The target is the regulatory protein RecX from an unclassified Chloroflexota bacterium, possibly just one domain of it. The site lies mainly on its strands and neighboring loops, where aromatic side chains sit among charged, mostly acidic ones.

Target sequence: MQENSEGLLDNDETILVMVHKRIRKRAGYDLDSEDITRALGELGYPLTEDEVLEGLGHLKREGYIRAFEDTDETVRRNPRIVRYWGLEITPEGAMKAIDLMNQFRYGA

The starting design, a 92-residue minibinder: SFFERIRALGGGGYNNVGMLEEAEGDPAEYRRLVSKLLKHLQRRRKRNRADFAEAEAERDEDEIETHRRREAFLEAVIAIVEAEQRAVEAAQ

Here is the predicted structure of the unmutated complex.
Amino acid sequence: MQENSEGLLDNDETILVMVHKRIRKRAGYDLDSEDITRALGELGYPLTEDEVLEGLGHLKREGYIRAFEDTDETVRRNPRIVRYWGLEITPEGAMKAIDLMNQFRYGA
Amino acid sequence: SFFERIRALGGGGYNNVGMLEEAEGDPAEYRRLVSKLLKHLQRRRKRNRADFAEAEAERDEDEIETHRRREAFLEAVIAIVEAEQRAVEAAQ
Repeated sequence: MQENSEGLLDNDETILVMVHKRIRKRAGYDLDSEDITRALGELGYPLTEDEVLEGLGHLKREGYIRAFEDTDETVRRNPRIVRYWGLEITPEGAMKAIDLMNQFRYGA
Repeated sequence: SFFERIRALGGGGYNNVGMLEEAEGDPAEYRRLVSKLLKHLQRRRKRNRADFAEAEAERDEDEIETHRRREAFLEAVIAIVEAEQRAVEAAQ
């Protein structure tokens, strides 16, 4: 958890909560990393697209979300992920998001 | 096989097979994911065609070539995913 004077969530936790909230509003078929970046900006938590991509990557590795990946097809070796799409939340991710929302009151 | 054909495209193509490989044991989930992938690729092709038209209007030769290459890639991968969708539907 990232430390600060306000006790705010670190990027990974903030992104997970946003994914959870957005999936509940939509069936999840159209949710992508650009949607998450936009939604965070609208709430006053401006993360860059690269920061969102990094957080989504961590969440996927930890088993909290599933997603398809788009890479830069013009790069032959070690192409970078430029978008996560088809975002889905796992049961573990949903439970974690709910716990985080309860812990911080902002999602209550 | 489908995965062999996708990996043969190189780069961007193989990054989309992980979720499908994980779903091979669940035919309904596999069908859903193949359909989802195809719709996504079709949207990318549509956007790329719009970007190509803009590049032509601006006479931006580097962008024209970039979008031409992307079109060729998207057409190839879409054909493979369409074939897989037909195969999955026929197995129903």

All structures and binding changes described here come from computation, not from the lab.

At the start, binder helices 2 and 3 cover the target's F68 and W85, while basic side chains pair with the target's D70, E73 and E88. Each design is made from the best so far, the incumbent, and compared with it. Swaps are always in the binder, and target residues are identified as such.

The first design carries Q92S and is predicted to bind about as well as the start. Neither glutamine nor serine makes steady contact with the target from the end of the chain, and the swap is not kept.

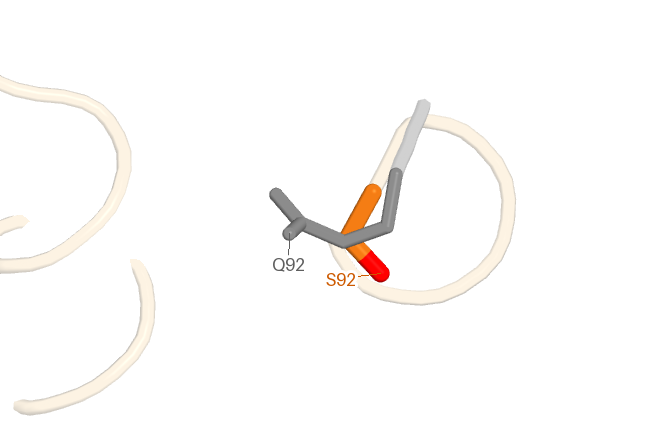
Q92S, with no target residue nearby; close-ups show old side chains in gray, new ones in orange and target residues in blue. Each close-up shows one of several predicted models, with close polar atoms joined by dashes; only those that persist from model to model count as bonds in the text.

G11H, N15A and K36F together are disfavored by the calculation. The variant cannot be placed reliably on the target. Loop residues G11 and N15 had little or no contact, but K36 on helix 3 formed a salt bridge with target E88. Phenylalanine cannot replace that charge, a plausible but unproven cause.

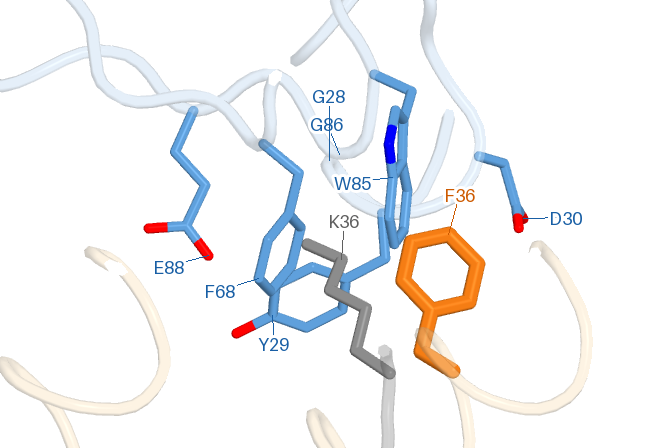
K36F with target D30, F68, W85 and E88.

With E29K, L33E and R43E, the design underperforms badly in silico. Its binding mode is uncertain. In the incumbent, E29 pairs with target R66, L33 rests on target F68, and R43 grazes target D30. Two new acids facing an already acidic site may be repelled.

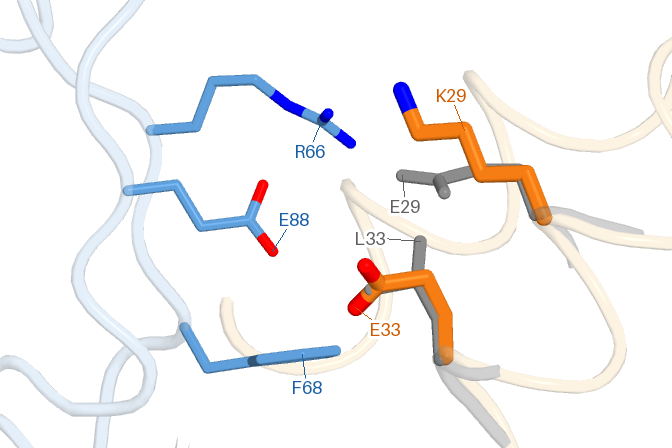
E29K and L33E laid onto the earlier pose, with target R66, F68 and E88.

The combination of H40N, R47L and R70M is predicted to bind worse. No dependable complex emerges. H40 both packed against and hydrogen-bonded to target D70 and W85, and R70 paired with target E73. Losing these could outweigh any relief from removing R47's positive charge near target R83.

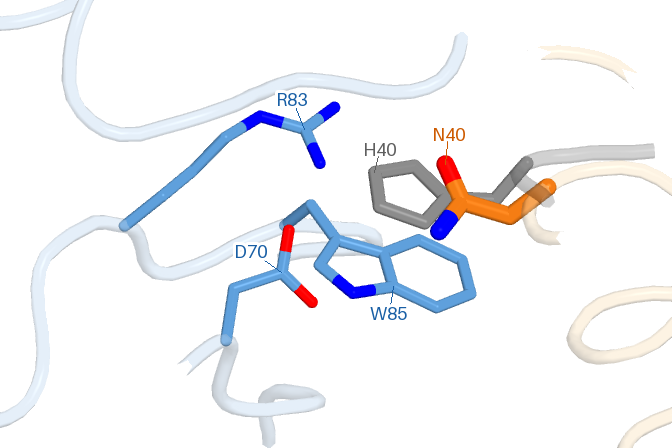
H40N with target D70, R83 and W85.

Next come N16E, K36A and R44Q, which the calculation strongly disfavors. The pose is unresolved, but the chemistry suggests a reason. N16 lay against target F68, K36 paired with target E88, and R44 bridged target D70 and E73. The swaps remove two positive partners for those acids and add a negative charge.

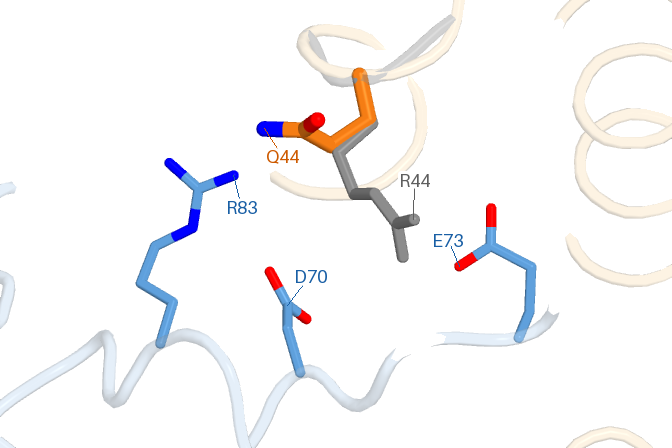
R44Q laid onto the earlier pose, with target D70, E73 and R83.

A design with R32P and R44A is predicted to bind far worse. It finds no convincing position on the target. R32's salt bridge to target E88 is no longer possible, nor are R44's to target D70 and E73. Proline may also disrupt helix 3, so the blame cannot be divided.

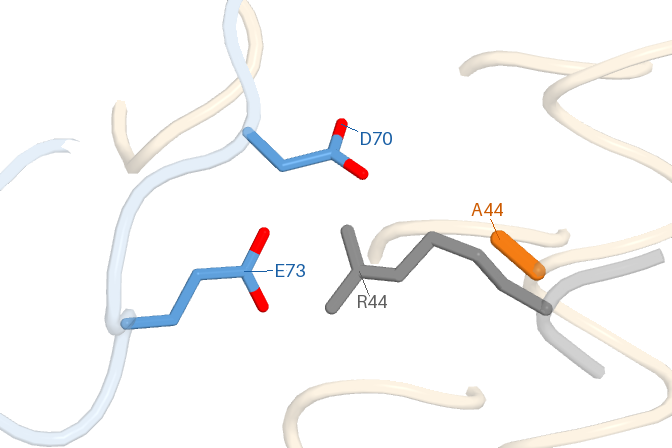
R44A with target D70 and E73.

Pairing K36R with R69I gives a design that outperforms the incumbent in silico. Where lysine reached only target E88, arginine's longer reach and broad charged tip let it bridge target D30 as well. On helix 4, I69 packs against target T74, where R69 had no steady partner. Elsewhere, E29 loses its salt bridge to target R66, and R32 no longer sits near that like charge. Either swap could account for the gain, and both are carried forward.

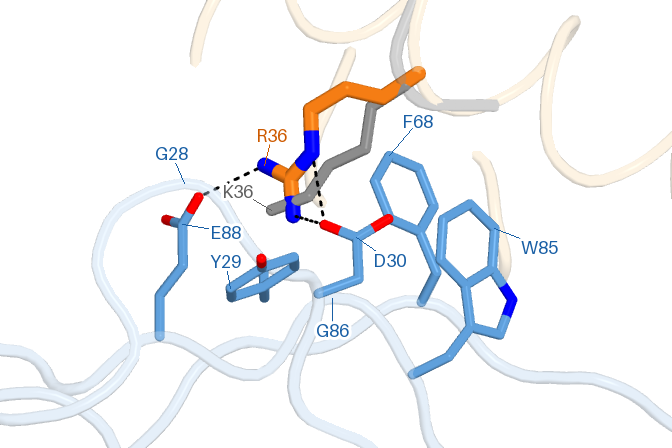
K36R with target D30, F68, W85 and E88.

R32K, L33Q and H40Y underperform by a wide margin in silico. The modelled placement is unreliable. Lysine keeps the charge with which R32 met target E88, but glutamine puts a polar group where L33 covered target F68. Tyrosine may also be too large for H40's place against target D70 and W85.

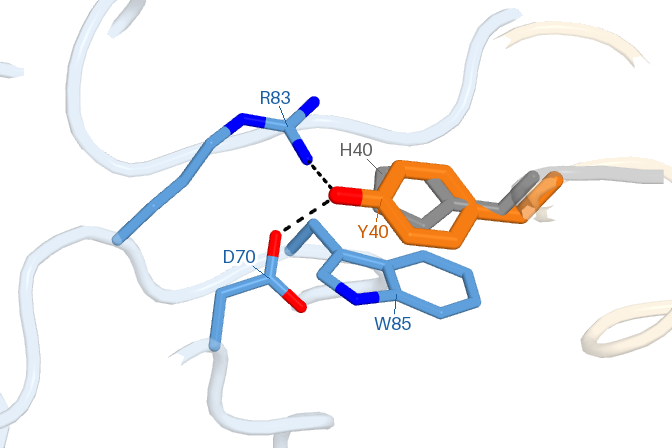
H40Y with target D70, R83 and W85.

L33R on its own is favored by the calculation. Arginine still packs on target F68, as leucine did, and adds a salt bridge to target E88. Its hydrocarbon stem and charged tip seem to suit an aromatic ring beside an acid, despite the like charge of target R66 nearby. N15 also gains packing and a hydrogen bond with target E69, while M19 loses contact with target E88. This design becomes the incumbent.

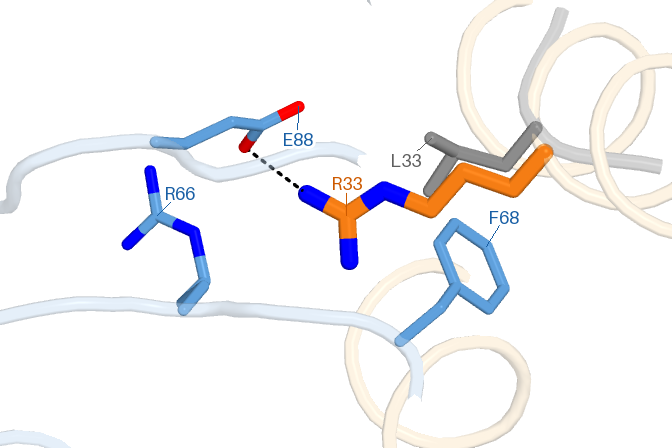
L33R with target R66, F68 and E88.

Adding N16Q and F73Y yields a design predicted to bind worse. Glutamine keeps N16's hydrogen bond to the backbone of target E69 but loses its packing on target F68 and E69, perhaps because the extra carbon spoils a snug fit. Tyrosine touches target E73 just as phenylalanine did. R32's salt bridge with target E88 also disappears.

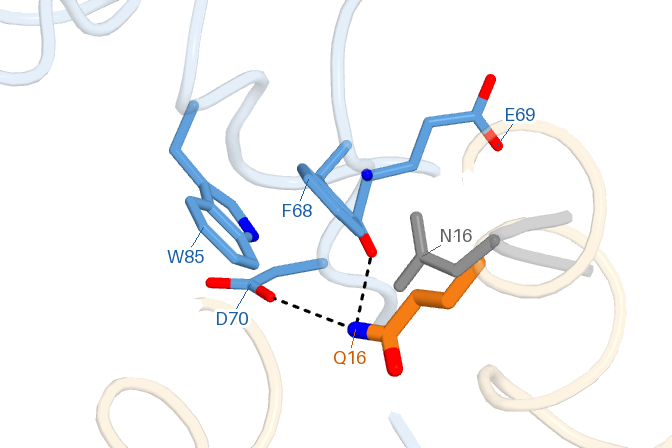
N16Q with target F68, E69, D70 and W85.

The calculation heavily disfavors R33H with R36S. Histidine still lies on target F68, but the short serine only brushes target W85, and both arginines' salt bridges to target E88 are gone. M19 regains contact with that target glutamate, which is apparently a poor substitute for charge pairing.

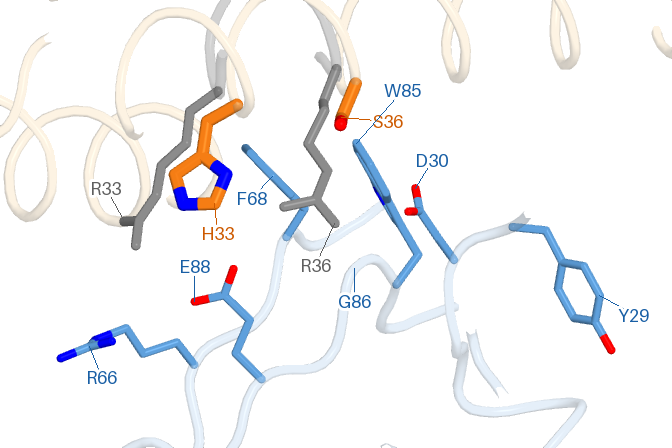
R33H and R36S with target D30, R66, F68, W85 and E88.

R36V, R44Y and F73N are predicted to bind much worse than the incumbent. No trustworthy pose is found. R36 paired with target E88, R44 paired with target D70 and E73, and F73 leaned on target E73. Neutral replacements for both arginines probably leave those acids short of partners.

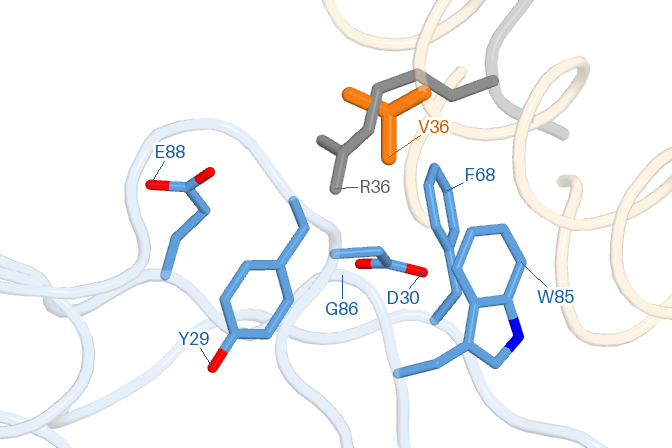
R36V with target D30, F68, W85 and E88.

On helix 2, N16K and E22W make a design that underperforms sharply in silico. How it would dock is unclear. N16 fitted against target F68 and E69, bonding to the latter's backbone, while E22 only skimmed target R66. The larger side chains may crowd this edge, though neither is tested alone.

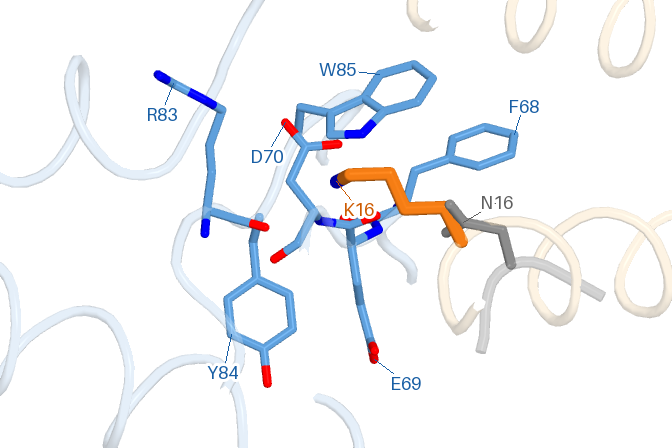
N16K laid onto the earlier pose, with target F68, E69, D70 and W85.

The trio N15S, T66K and R70K is predicted to bind better. Serine keeps N15's hydrogen bond to target E69 without the packing. K66 settles against target T74, which threonine hardly reached, and K70 does too, giving up R70's salt bridges to target D72 and E73. Fuller coverage of that target threonine may explain the gain, but no single swap can be credited. All three enter the incumbent.

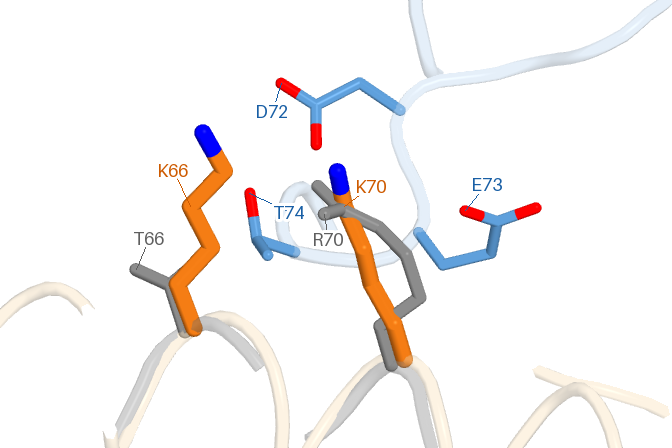
R70K and T66K with target D72, E73 and T74.

S15R with M19Y is strongly disfavored by the calculation. The binder shifts on the target. R15 packs on target T71 in place of serine's hydrogen bond to target E69. Y19 touches only target F68, whereas the flexible methionine spanned target R66, A67 and F68. N16 loses its packing on target E69, and R44 ends up near the like-charged target R83. The added bulk probably does not fit the original pose.

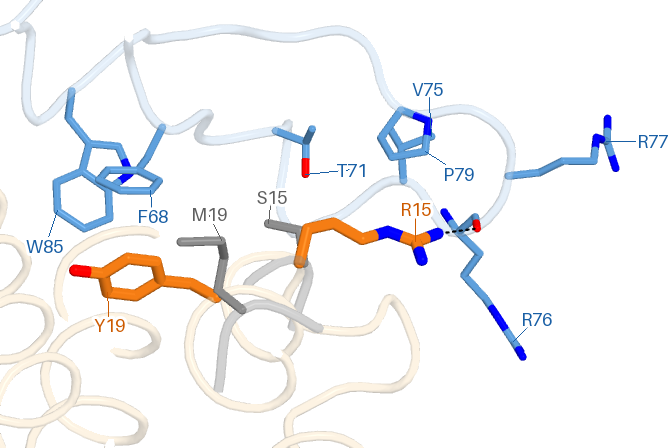
M19Y and S15R, with the old binder laid onto the new pose, and target F68, T71, R76 and W85.

F73A performs about the same as the incumbent in silico. Alanine still touches target E73, suggesting that the ring adds little, although N16 loses its packing on target E69. The incumbent stays.

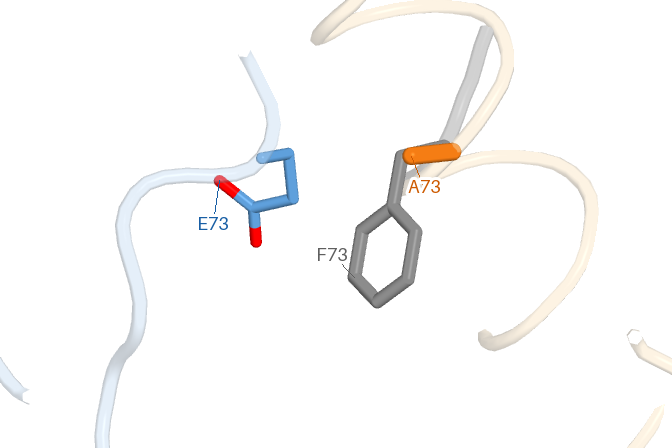
F73A with target E73.

The single swap G11F is predicted to bind worse. Neither residue touches the target steadily, so the contacts offer no explanation. The loop may need glycine's backbone freedom.

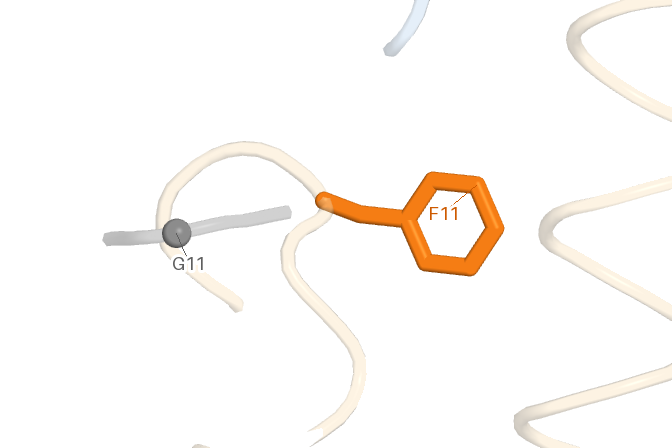
G11F, with the old binder laid onto the new pose and no target residue nearby.

H40F, also alone, underperforms severely in silico. Phenylalanine packs on target D70 and W85 as histidine did, but can hydrogen-bond to neither, and R44 loses its packing on target D70. Ring contact alone appears insufficient here. Asparagine and tyrosine, tried earlier alongside other swaps, are polar too, so histidine's particular geometry may also matter.

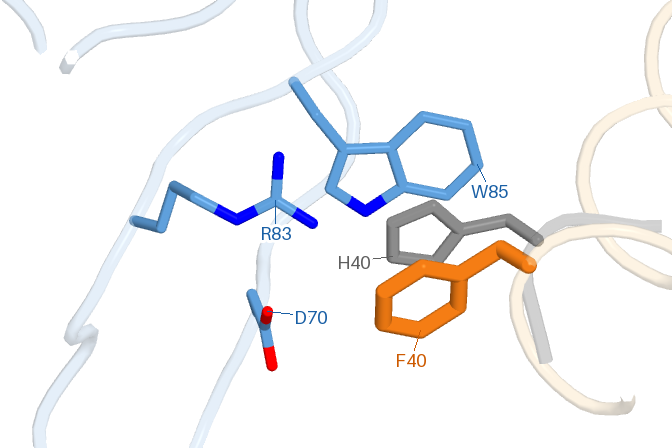
H40F with target D70, R83 and W85.

The best design overall carries N15S, L33R, K36R, T66K, R69I and R70K. It is predicted to bind far better than the start, and its interface is modelled with confidence.

Final sequence: SFFERIRALGGGGYSNVGMLEEAEGDPAEYRRRVSRLLKHLQRRRKRNRADFAEAEAERDEDEIEKHRIKEAFLEAVIAIVEAEQRAVEAAQ

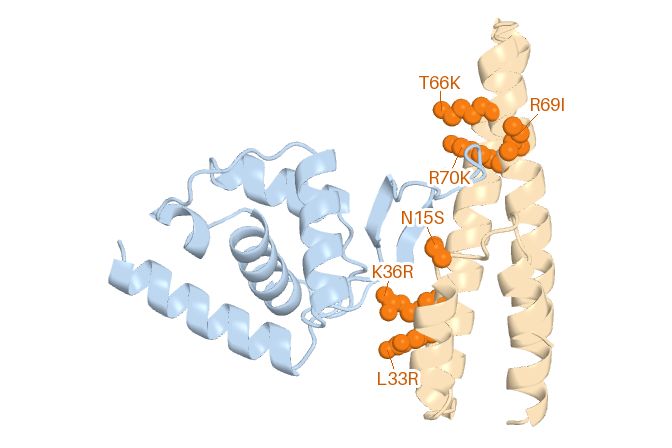
The final complex, with the target in pale blue, the binder in pale orange and side chains that differ from the start as orange spheres.

For this target, the predictions favor a binder whose helix 3 covers the aromatic residues and supplies positive partners for the acids around them. H40 has the clearest support, packing and hydrogen-bonding with target D70 and W85. Arginine suits position 33, over target F68, although its salt bridge to target E88 is absent from the final model. R32 and R36 pair with target E88, R36 also reaches target D30, and R44 bridges target D70 and E73. Hydrophobic L37 lies across both target rings.

At the edges, the predictions favor a small hydrogen-bonding residue at 15 for target E69, with compact N16 and flexible M19 against target F68. E22 pairs with target R66, and the hydrocarbon portions of K66, I69 and K70 can cover target T74. Positions 73 and 92 tolerate the smaller residues tried.

The calculations argue against phenylalanine at 11 or 40. With less certainty, because the swaps came in groups, they also discourage removing the positive charge at 36 or 44, adding acids or proline to helix 3, and putting bulkier side chains at 15, 16 or 19.